Nanobody replacements against a Nitrospirota anti-sigma factor antagonist

The binder, a nanobody, covered a largely helical face of its target, an anti-sigma factor antagonist from Nitrospirota (possibly one domain of the protein). All structures and binding effects described here were predicted by models, and none was measured.

Target sequence: MRIAQRTNRDAVIFEITDEFTYSTRKEFTAAVEKVKQAGCRHLILNLRLVTFIDSAGIGLIALTAQQFQIEHRTLSLVGAQGTVKQTLELANIPKMVPLYPTDEAAVARRAA

Starting nanobody: QVQLQESGGGLVQAGGSLRLSCAASGSSISIYNVGWYRQAPGKQRELVAVIVLGVIFYADSVKGRFTISRDNAKNTVYLQMDSLRPEDTAVYYCNAFLFTDFSVNYWGQGTQVTVSS

Predicted structure:
Amino acid sequence: MRIAQRTNRDAVIFEITDEFTYSTRKEFTAAVEKVKQAGCRHLILNLRLVTFIDSAGIGLIALTAQQFQIEHRTLSLVGAQGTVKQTLELANIPKMVPLYPTDEAAVARRAA
Amino acid sequence: QVQLQESGGGLVQAGGSLRLSCAASGSSISIYNVGWYRQAPGKQRELVAVIVLGVIFYADSVKGRFTISRDNAKNTVYLQMDSLRPEDTAVYYCNAFLFTDFSVNYWGQGTQVTVSS
């Protein structure tokens, strides 16, 4: 897993590459905690370059969304493709965490 | 719909142990993702331990000291808390939620844990 970070107004975007699994959980959770401590109110997970996600990765997205709900923060997903998108849909993740086609769409829907 | 009731909190000296129980009623706990959160005075509610899609996650601050478990036959979730520290002092909340309908998110009333030095 590699996470590239950028900002768009008050949203932080994690561009995630390769796999999102149990073995990468500590890297992900450390990155999330760091942006929360820096005052992030809207985190976008850009999954366009994610090639594989397992049940722990899905559980971690769900857990992050639960924590964000408690803390009155917003989590959005962007750009999931192929089998990753299908896996998220089978787990009903889009019902908990909105899935958008682009970063711009995720930012625009929060602002509306 | 499920109702959650925590028990087992109390006052304990540092280094001691407590076991928290979360009794569920109204439906089977086995269909939910479940966990324990805590809130110290003046702080936000934070994750302690959860079981999500059969995978267990712990906060780094409790890993190796706390153990979450679920007994579906007793419809109960547990948190075994060992090697307790004053920093573990908080109200501990049980939580249950579903993936199939995320408006379904239930909390207990909480149980106080106080760890004296």
């Amino acid at each position: 897993m590699r996470i590239a970070q950028r900002t768009n107004r008050d949203a932080v975007i994690f561009e995630i590459t390769d796999e999102f699994t149990y073995s990468t959980r500590k890297e992900f959770t450390a990155a999330v905690e760091k942006v929360k401590q820096a005052g992030c109110r809207h985190l976008i997970l850009n999954l366009r370059l994610v090639t594989f996600i397992d049940s722990a990765g899905i559980g971690l997205i769900a857990l992050t969304a639960q924590q964000f709900q408690i803390e009155h923060r917003t989590l959005s997903l962007v750009g999931a493709q192929g089998t990753v998108k299908q896996t998220l849909e089978l787990a009903n993740i889009p019902k908990m965490v909105p899935l958008y086609p682009t970063d711009e769409a995720a930012v625009a829907r929060r602002a509306a | 719909q499920v109702q959650l009731q925590e028990s087992g909190g109390g006052l304990v000296q540092a280094g001691g142990s407590l076991r928290l129980s979360c009794a569920a009623s109204g439906s089977s706990i086995s269909i939910y993702n479940v966990g324990w959160y805590r809130q110290a005075p003046g702080k936000q509610r934070e994750l302690v331990a959860v079981i999500v899609l059969g995978v267990i996650f712990y906060a780094d601050s409790v890993k190796g000291r706390f153990t979450i478990s679920r007994d579906n036959a007793k419809n109960t979730v547990y948190l075994q808390m060992d090697s307790l520290r004053p920093e573990d002092t908080a109200v501990y909340y049980c939580n249950a939620f579903l993936f199939t309908d995320f408006s379904v998110n239930y909390w207990g009333q909480g149980t106080q844990v106080t760890v004296s030095s």

Residues are numbered sequentially along each chain, without an antibody numbering scheme. The binder's CDR2 loop lay over the target's small Ala56 and Gly59 and its hydrophobic Leu60 and Leu63. CDR3 reached the target's Ala62, Gln66, Ile93 and Met96, while framework residues met Leu63, Gln67 and Ile70. Each step was made on the best design so far and compared with it.

Step 1. In the binder's CDR2, leucine 53 to arginine changed a residue that had packed against the target's Ile58. The variant scored below the starting design and was dropped. No reliable pose emerged, though a charged side chain may have been a poor match for this hydrophobic spot.

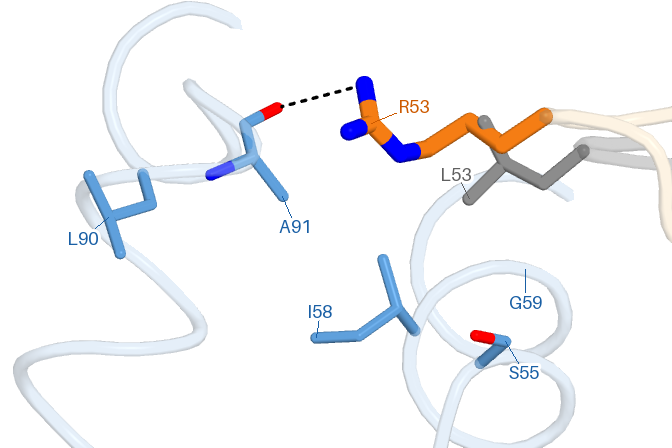
Leucine 53 to arginine near Ile58 and Gly59, with the old side chain gray, the new one orange and target residues blue. Only one of the repeated predictions is pictured each time, with dashes for its possible hydrogen bonds; the discussion ignores those that don't recur across predictions.

Step 2. Phenylalanine 102 to leucine altered a CDR3 residue resting on the target's Lys95 and Met96. Predicted binding was about the same, so the starting design stayed. Leu102 met the target's Ala65, Gln66, Gln69 and Met96, while the binder's Tyr37 lost the target's Ile70. Gains and losses may have balanced.

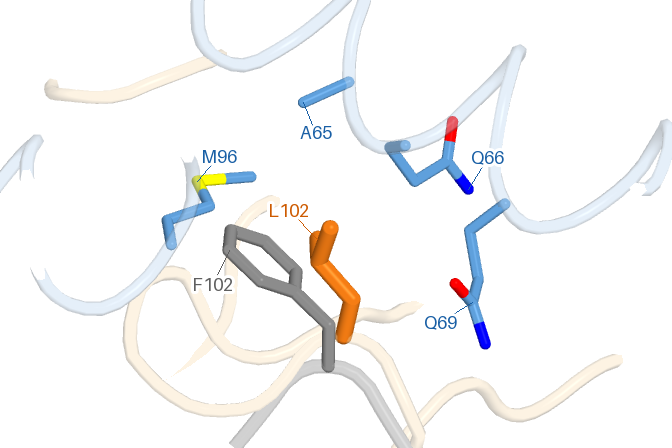
Phenylalanine 102 to leucine near target Ala65, Gln66, Gln69 and Met96, with the old binder laid onto the new pose.

Step 3. Two CDR3 replacements came together, phenylalanine 99 to lysine and threonine 100 to serine. Phe99 had packed against the target's Ala62 and Ile93, and Thr100 had grazed Asn92 and Lys95. The pair was predicted to bind better and became the best design so far. Both new residues only brushed the target's Met96, but the binder's Phe102 gained the target's Ala62 and Ala65. The loop may have resettled with that ring better seated, although neither replacement could be credited alone.

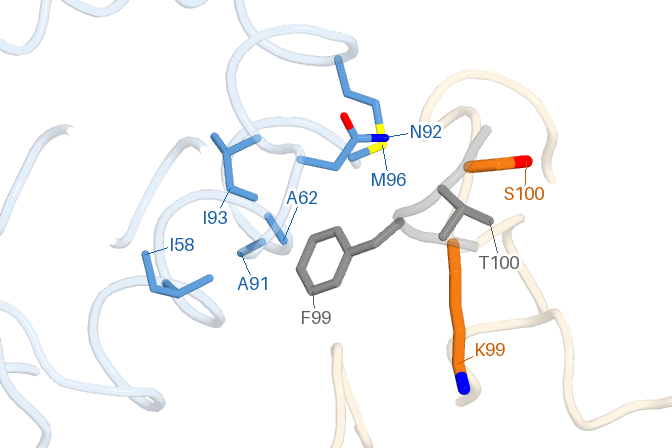
Phenylalanine 99 to lysine and threonine 100 to serine near target Ala62, Asn92, Ile93 and Met96.

Step 4. The CDR2 replacement phenylalanine 57 to valine removed a ring lying across the target's Ala56, Gly59, Leu60 and Leu63. It scored far below the best design so far. The complex could not be placed with confidence. Glycine leaves room on a helix surface for a flat ring, and short, branched valine probably could not cover that space.

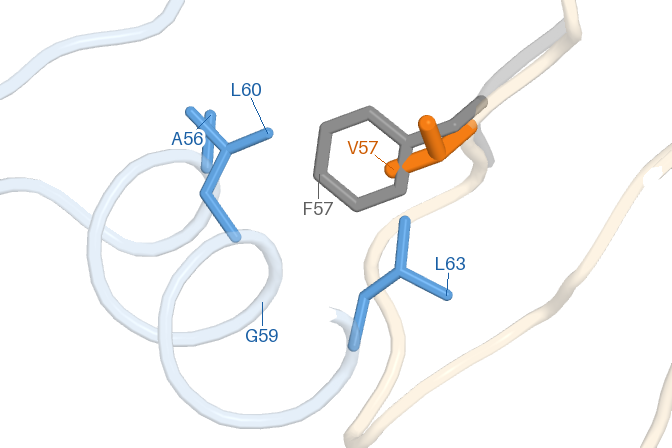
Phenylalanine 57 to valine beside target Ala56, Gly59, Leu60 and Leu63.

Step 5. Aspartate 101 to isoleucine changed a CDR3 residue at the fringe of the target's Met96. This was expected to reduce affinity and was not kept. Ile101 made the same faint contact, so the added hydrophobic bulk found no new packing. The contacts did not explain the decline.

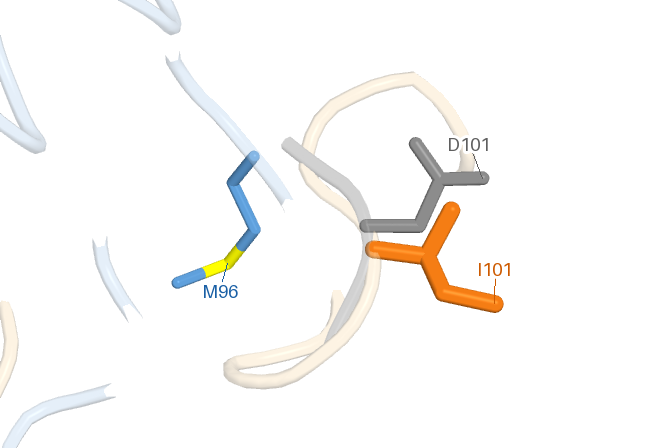
Aspartate 101 to isoleucine near target Met96.

Step 6. Leucine 53 to phenylalanine enlarged a CDR2 residue that by now only skimmed the target's Ile58, Ala62 and Ile93. The variant scored above the step 3 design and was carried forward. Phe53 packed against the target's Ala62, and the binder's framework Tyr37 gained a hydrogen bond to the target's Gln67. The larger ring probably filled space over the small alanine that leucine had left open.

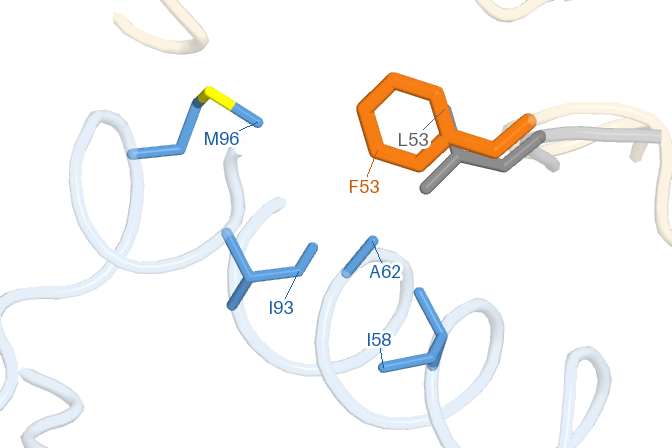
Leucine 53 to phenylalanine among target Ile58, Ala62, Ile93 and Met96.

Step 7. With phenylalanine 57 to methionine, a flexible chain took the place of the ring on the target's Gly59, Leu60 and Leu63. Predicted binding was far worse. Met57 kept Gly59 and Leu60 but lost Leu63, as did the binder's Val52. Hydrophobicity alone was apparently not enough without the ring's breadth.

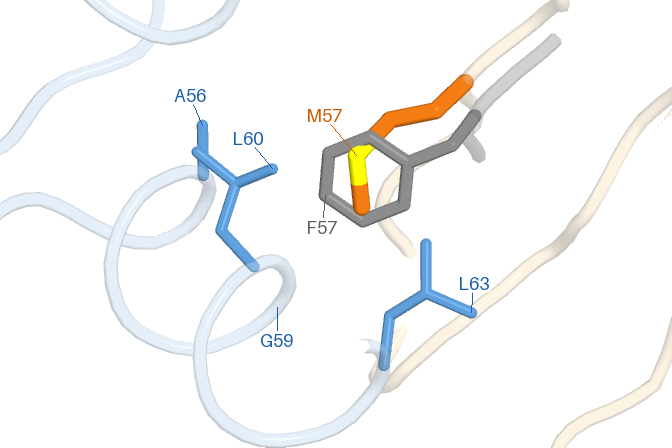
Phenylalanine 57 to methionine beside target Gly59, Leu60 and Leu63.

Step 8. Valine 55 to leucine was combined with phenylalanine 57 to methionine in CDR2. Val55 had rested on the target's Ser55 and Ala56, and Phe57 on Gly59, Leu60 and Leu63. The pair scored far below the best design so far. Leu55 spread over the target's Tyr22, Ala56, Gly59 and Leu60, while Met57 made only glancing contacts. The binder's Tyr37 lost its hydrogen bond, and its Lys63 came near the target's like-charged Lys26. Met57 alone had already cost heavily, so Leu55 offered no rescue but could not itself be judged.

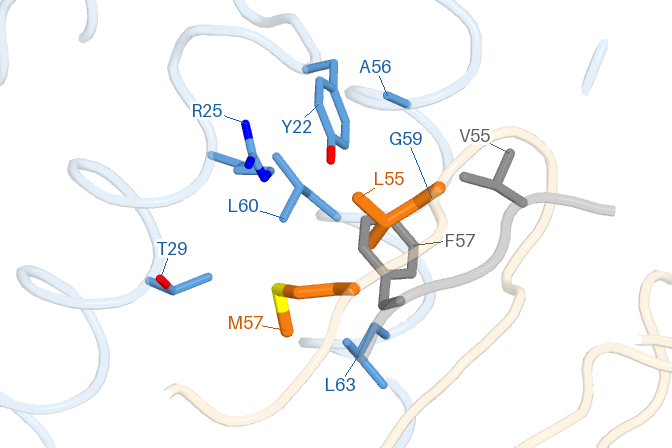
Valine 55 to leucine and phenylalanine 57 to methionine near target Tyr22, Ala56, Gly59, Leu60 and Leu63.

Step 9. In CDR3, phenylalanine 97 to isoleucine replaced a ring spanning the target's Gln66, Gln69 and Ile70. A large reduction in affinity was expected. Ile97 retained only Gln66, which suggested that it lacked the reach to cover the next turn of the helix.

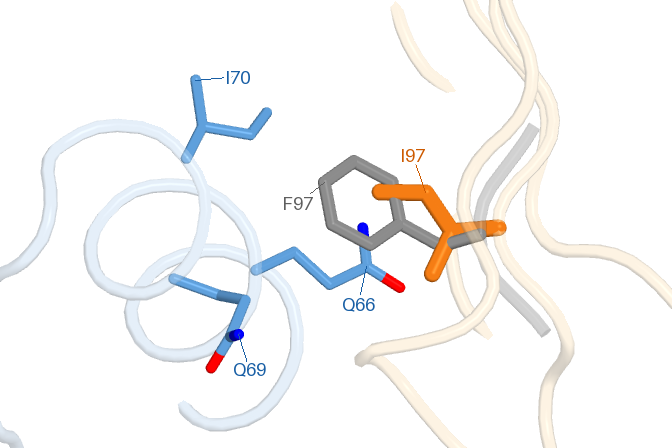
Phenylalanine 97 to isoleucine beside target Gln66, Gln69 and Ile70.

Step 10. Serine 100 to glycine removed a CDR3 side chain lightly touching the target's Lys95 and Met96. The variant was predicted to bind far worse. Local contacts were unchanged, but the binder's Tyr37 lost its bond to the target's Gln67, and the binder's Val52 came off the target's Leu63. Glycine may have loosened the loop and shifted the pose.

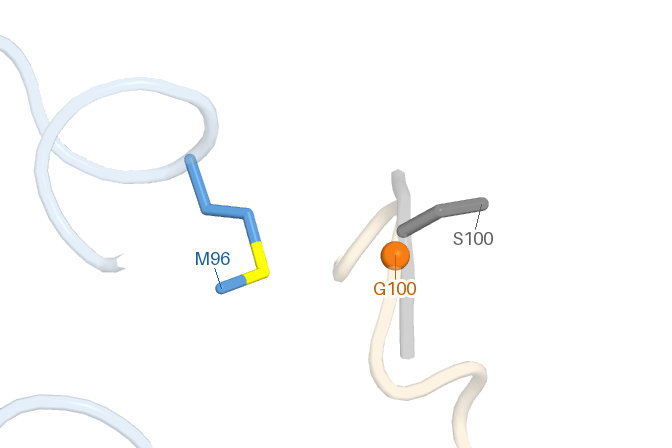
Serine 100 to glycine near target Met96.

Step 11. Serine 103 to arginine lengthened a CDR3 residue that had just reached the target's Gln69. It scored well below the best design so far, a large drop. Arg103 packed against Gln69, but the same Tyr37 and Val52 contacts disappeared, and the binder's Lys63 approached the target's Lys26. Bulk at this edge may have displaced the binder.

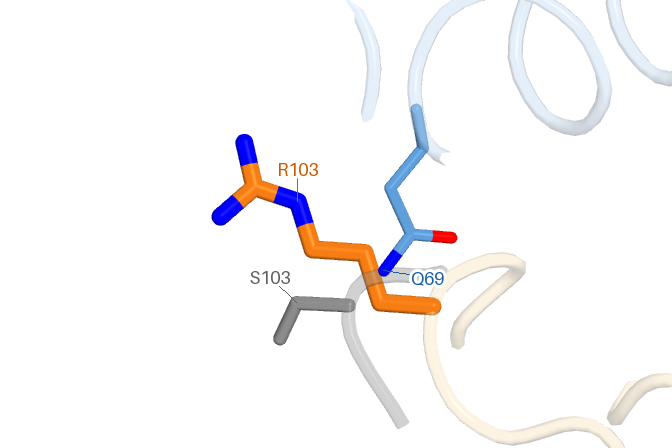
Serine 103 to arginine beside target Gln69.

Step 12. Serine 103 to leucine put an uncharged, hydrophobic side chain at the same light contact with the target's Gln69. Predicted binding was much worse. Leu103 packed against Gln69 and made a backbone hydrogen bond to it, yet the binder's Tyr37 and Val52 again lost those contacts. Together with arginine, this pointed to size more than charge as the likely problem.

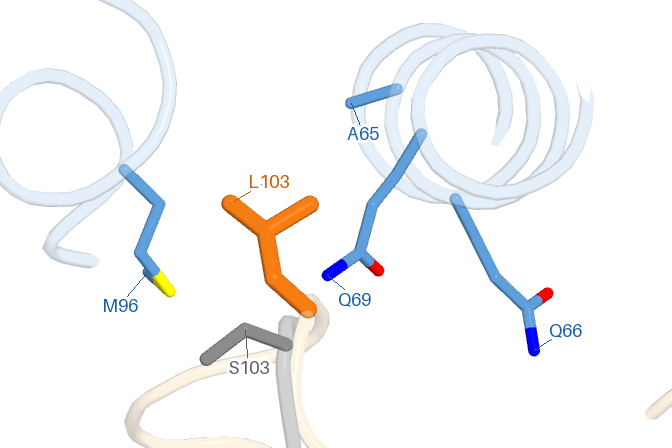
Serine 103 to leucine near target Gln66 and Gln69, with the old binder laid onto the new pose.

Step 13. Phenylalanine 97 to tyrosine added a hydroxyl to the ring on the target's Gln66, Gln69 and Ile70. The replacement was expected to reduce affinity sharply. Like isoleucine, Tyr97 kept only Gln66. Its polar tip may have been hard to accommodate, so the site seemed to need both the shape and the nonpolar character of phenylalanine.

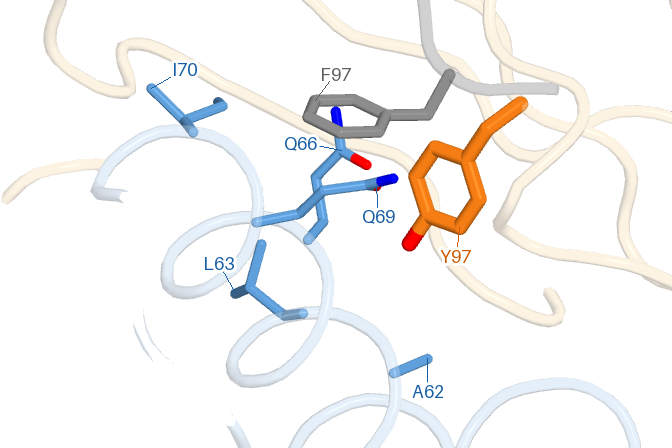
Phenylalanine 97 to tyrosine near target Gln66, Gln69 and Ile70.

Step 14. Phenylalanine 53 to leucine and valine 55 to alanine shrank the CDR2 residues that sat, respectively, on the target's Ala62 and on its Ser55 and Ala56. The pair scored below the best design so far. Leu53 still packed against Ala62, but Ala55 hardly reached its partners, and the binder's Tyr37 lost its hydrogen bond. Undoing step 6 could have accounted for the decline, so the share due to Ala55 was unknown.

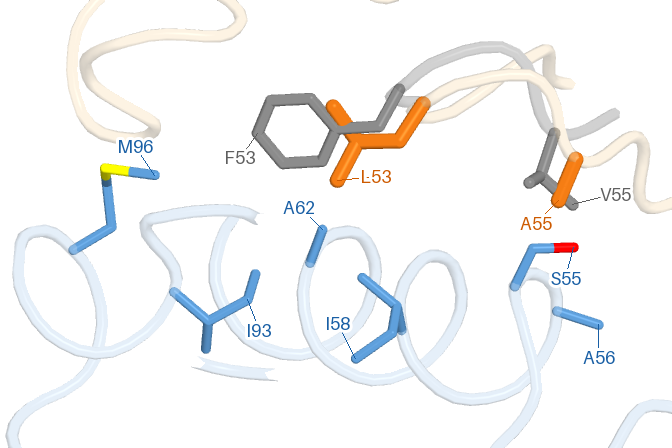
Phenylalanine 53 to leucine and valine 55 to alanine near target Ser55, Ala56 and Ala62.

Step 15. Phenylalanine 57 to leucine was paired with phenylalanine 102 to leucine. The first ring had covered the target's Gly59, Leu60 and Leu63, and the second Ala62, Ala65, Gln66 and Met96. The variant was predicted to bind far worse and had no dependable pose. Earlier steps made position 57 the likelier cause, but Leu102 had been tolerated only before CDR3 changed and could have contributed.

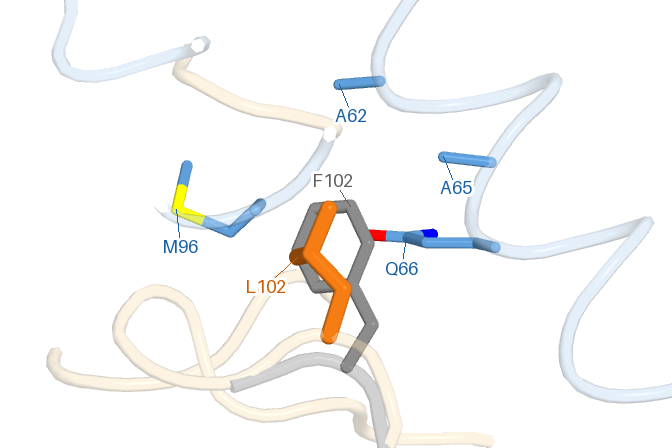
Phenylalanine 102 to leucine near target Ala62, Ala65, Gln66 and Met96, with the variant laid onto the earlier design's pose.

Step 16. Phenylalanine 102 to tryptophan enlarged the ring lying against the target's Ala62, Ala65, Gln66 and Met96. It scored far below the best design so far. Trp102 gained the target's Ile93 and Val97 but left Gln66, and the binder's Tyr37 lost its hydrogen bond. The bigger ring may have fitted only by disturbing the rest of the interface.

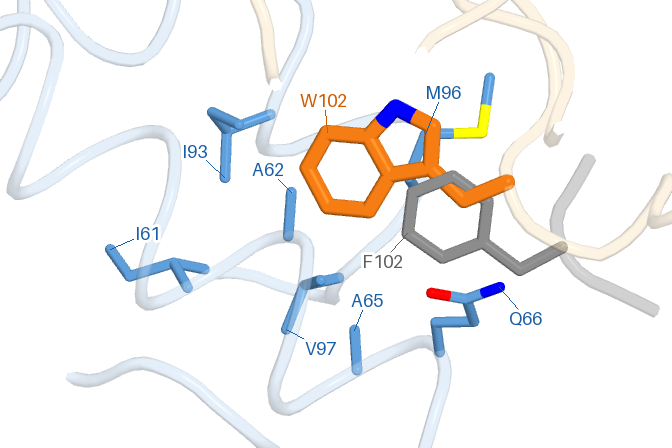
Phenylalanine 102 to tryptophan among target Ala62, Ala65, Gln66, Ile93, Met96 and Val97.

Step 17. Phenylalanine 57 to tryptophan offered a larger aromatic side chain in place of the ring on the target's Gly59, Leu60 and Leu63. Affinity was expected to fall steeply, and no trustworthy pose was found. Since smaller and more flexible residues had also fared badly, the site probably required a close match in shape.

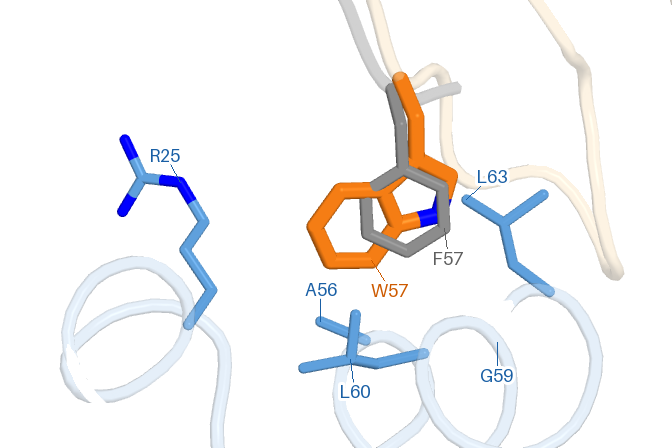
Phenylalanine 57 to tryptophan near target Ala56, Gly59, Leu60 and Leu63.

The best design overall came from step 6 and carried leucine 53 to phenylalanine, phenylalanine 99 to lysine and threonine 100 to serine. It was predicted to bind far better than the start, with a confidently modelled interface.

Final nanobody: QVQLQESGGGLVQAGGSLRLSCAASGSSISIYNVGWYRQAPGKQRELVAVIVFGVIFYADSVKGRFTISRDNAKNTVYLQMDSLRPEDTAVYYCNAFLKSDFSVNYWGQGTQVTVSS

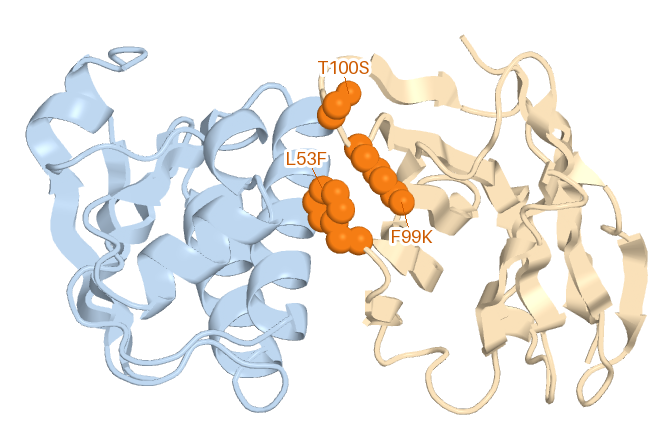
The whole final complex, with the target pale blue, the binder pale orange and side chains that differ from the start as orange spheres.

The predictions favored phenylalanine rings laid along the target helix from Gly59 to Ile70. The binder's Phe57 covered Gly59, Leu60 and Leu63, and its Phe97 covered Gln66, Gln69 and Ile70; neither tolerated any substitute tried. The binder's Phe53 suited the space over Ala62, and its Phe102 bridged Ala62, Ala65, Gln66 and Met96. Around these rings, the binder's Leu47, Val50 and Val52 enclosed the target's Leu63, while its Asn33 and Tyr37 hydrogen-bonded to Gln66 and Gln67, respectively.

At the CDR3 edge, the predictions favored polar residues: Lys99 with Ser100, Asp101 and a small Ser103. They argued against arginine at binder position 53, glycine at 100, isoleucine at 101, tryptophan at 102, and bulky side chains at 103, whose extra local contact came with losses elsewhere on the helix.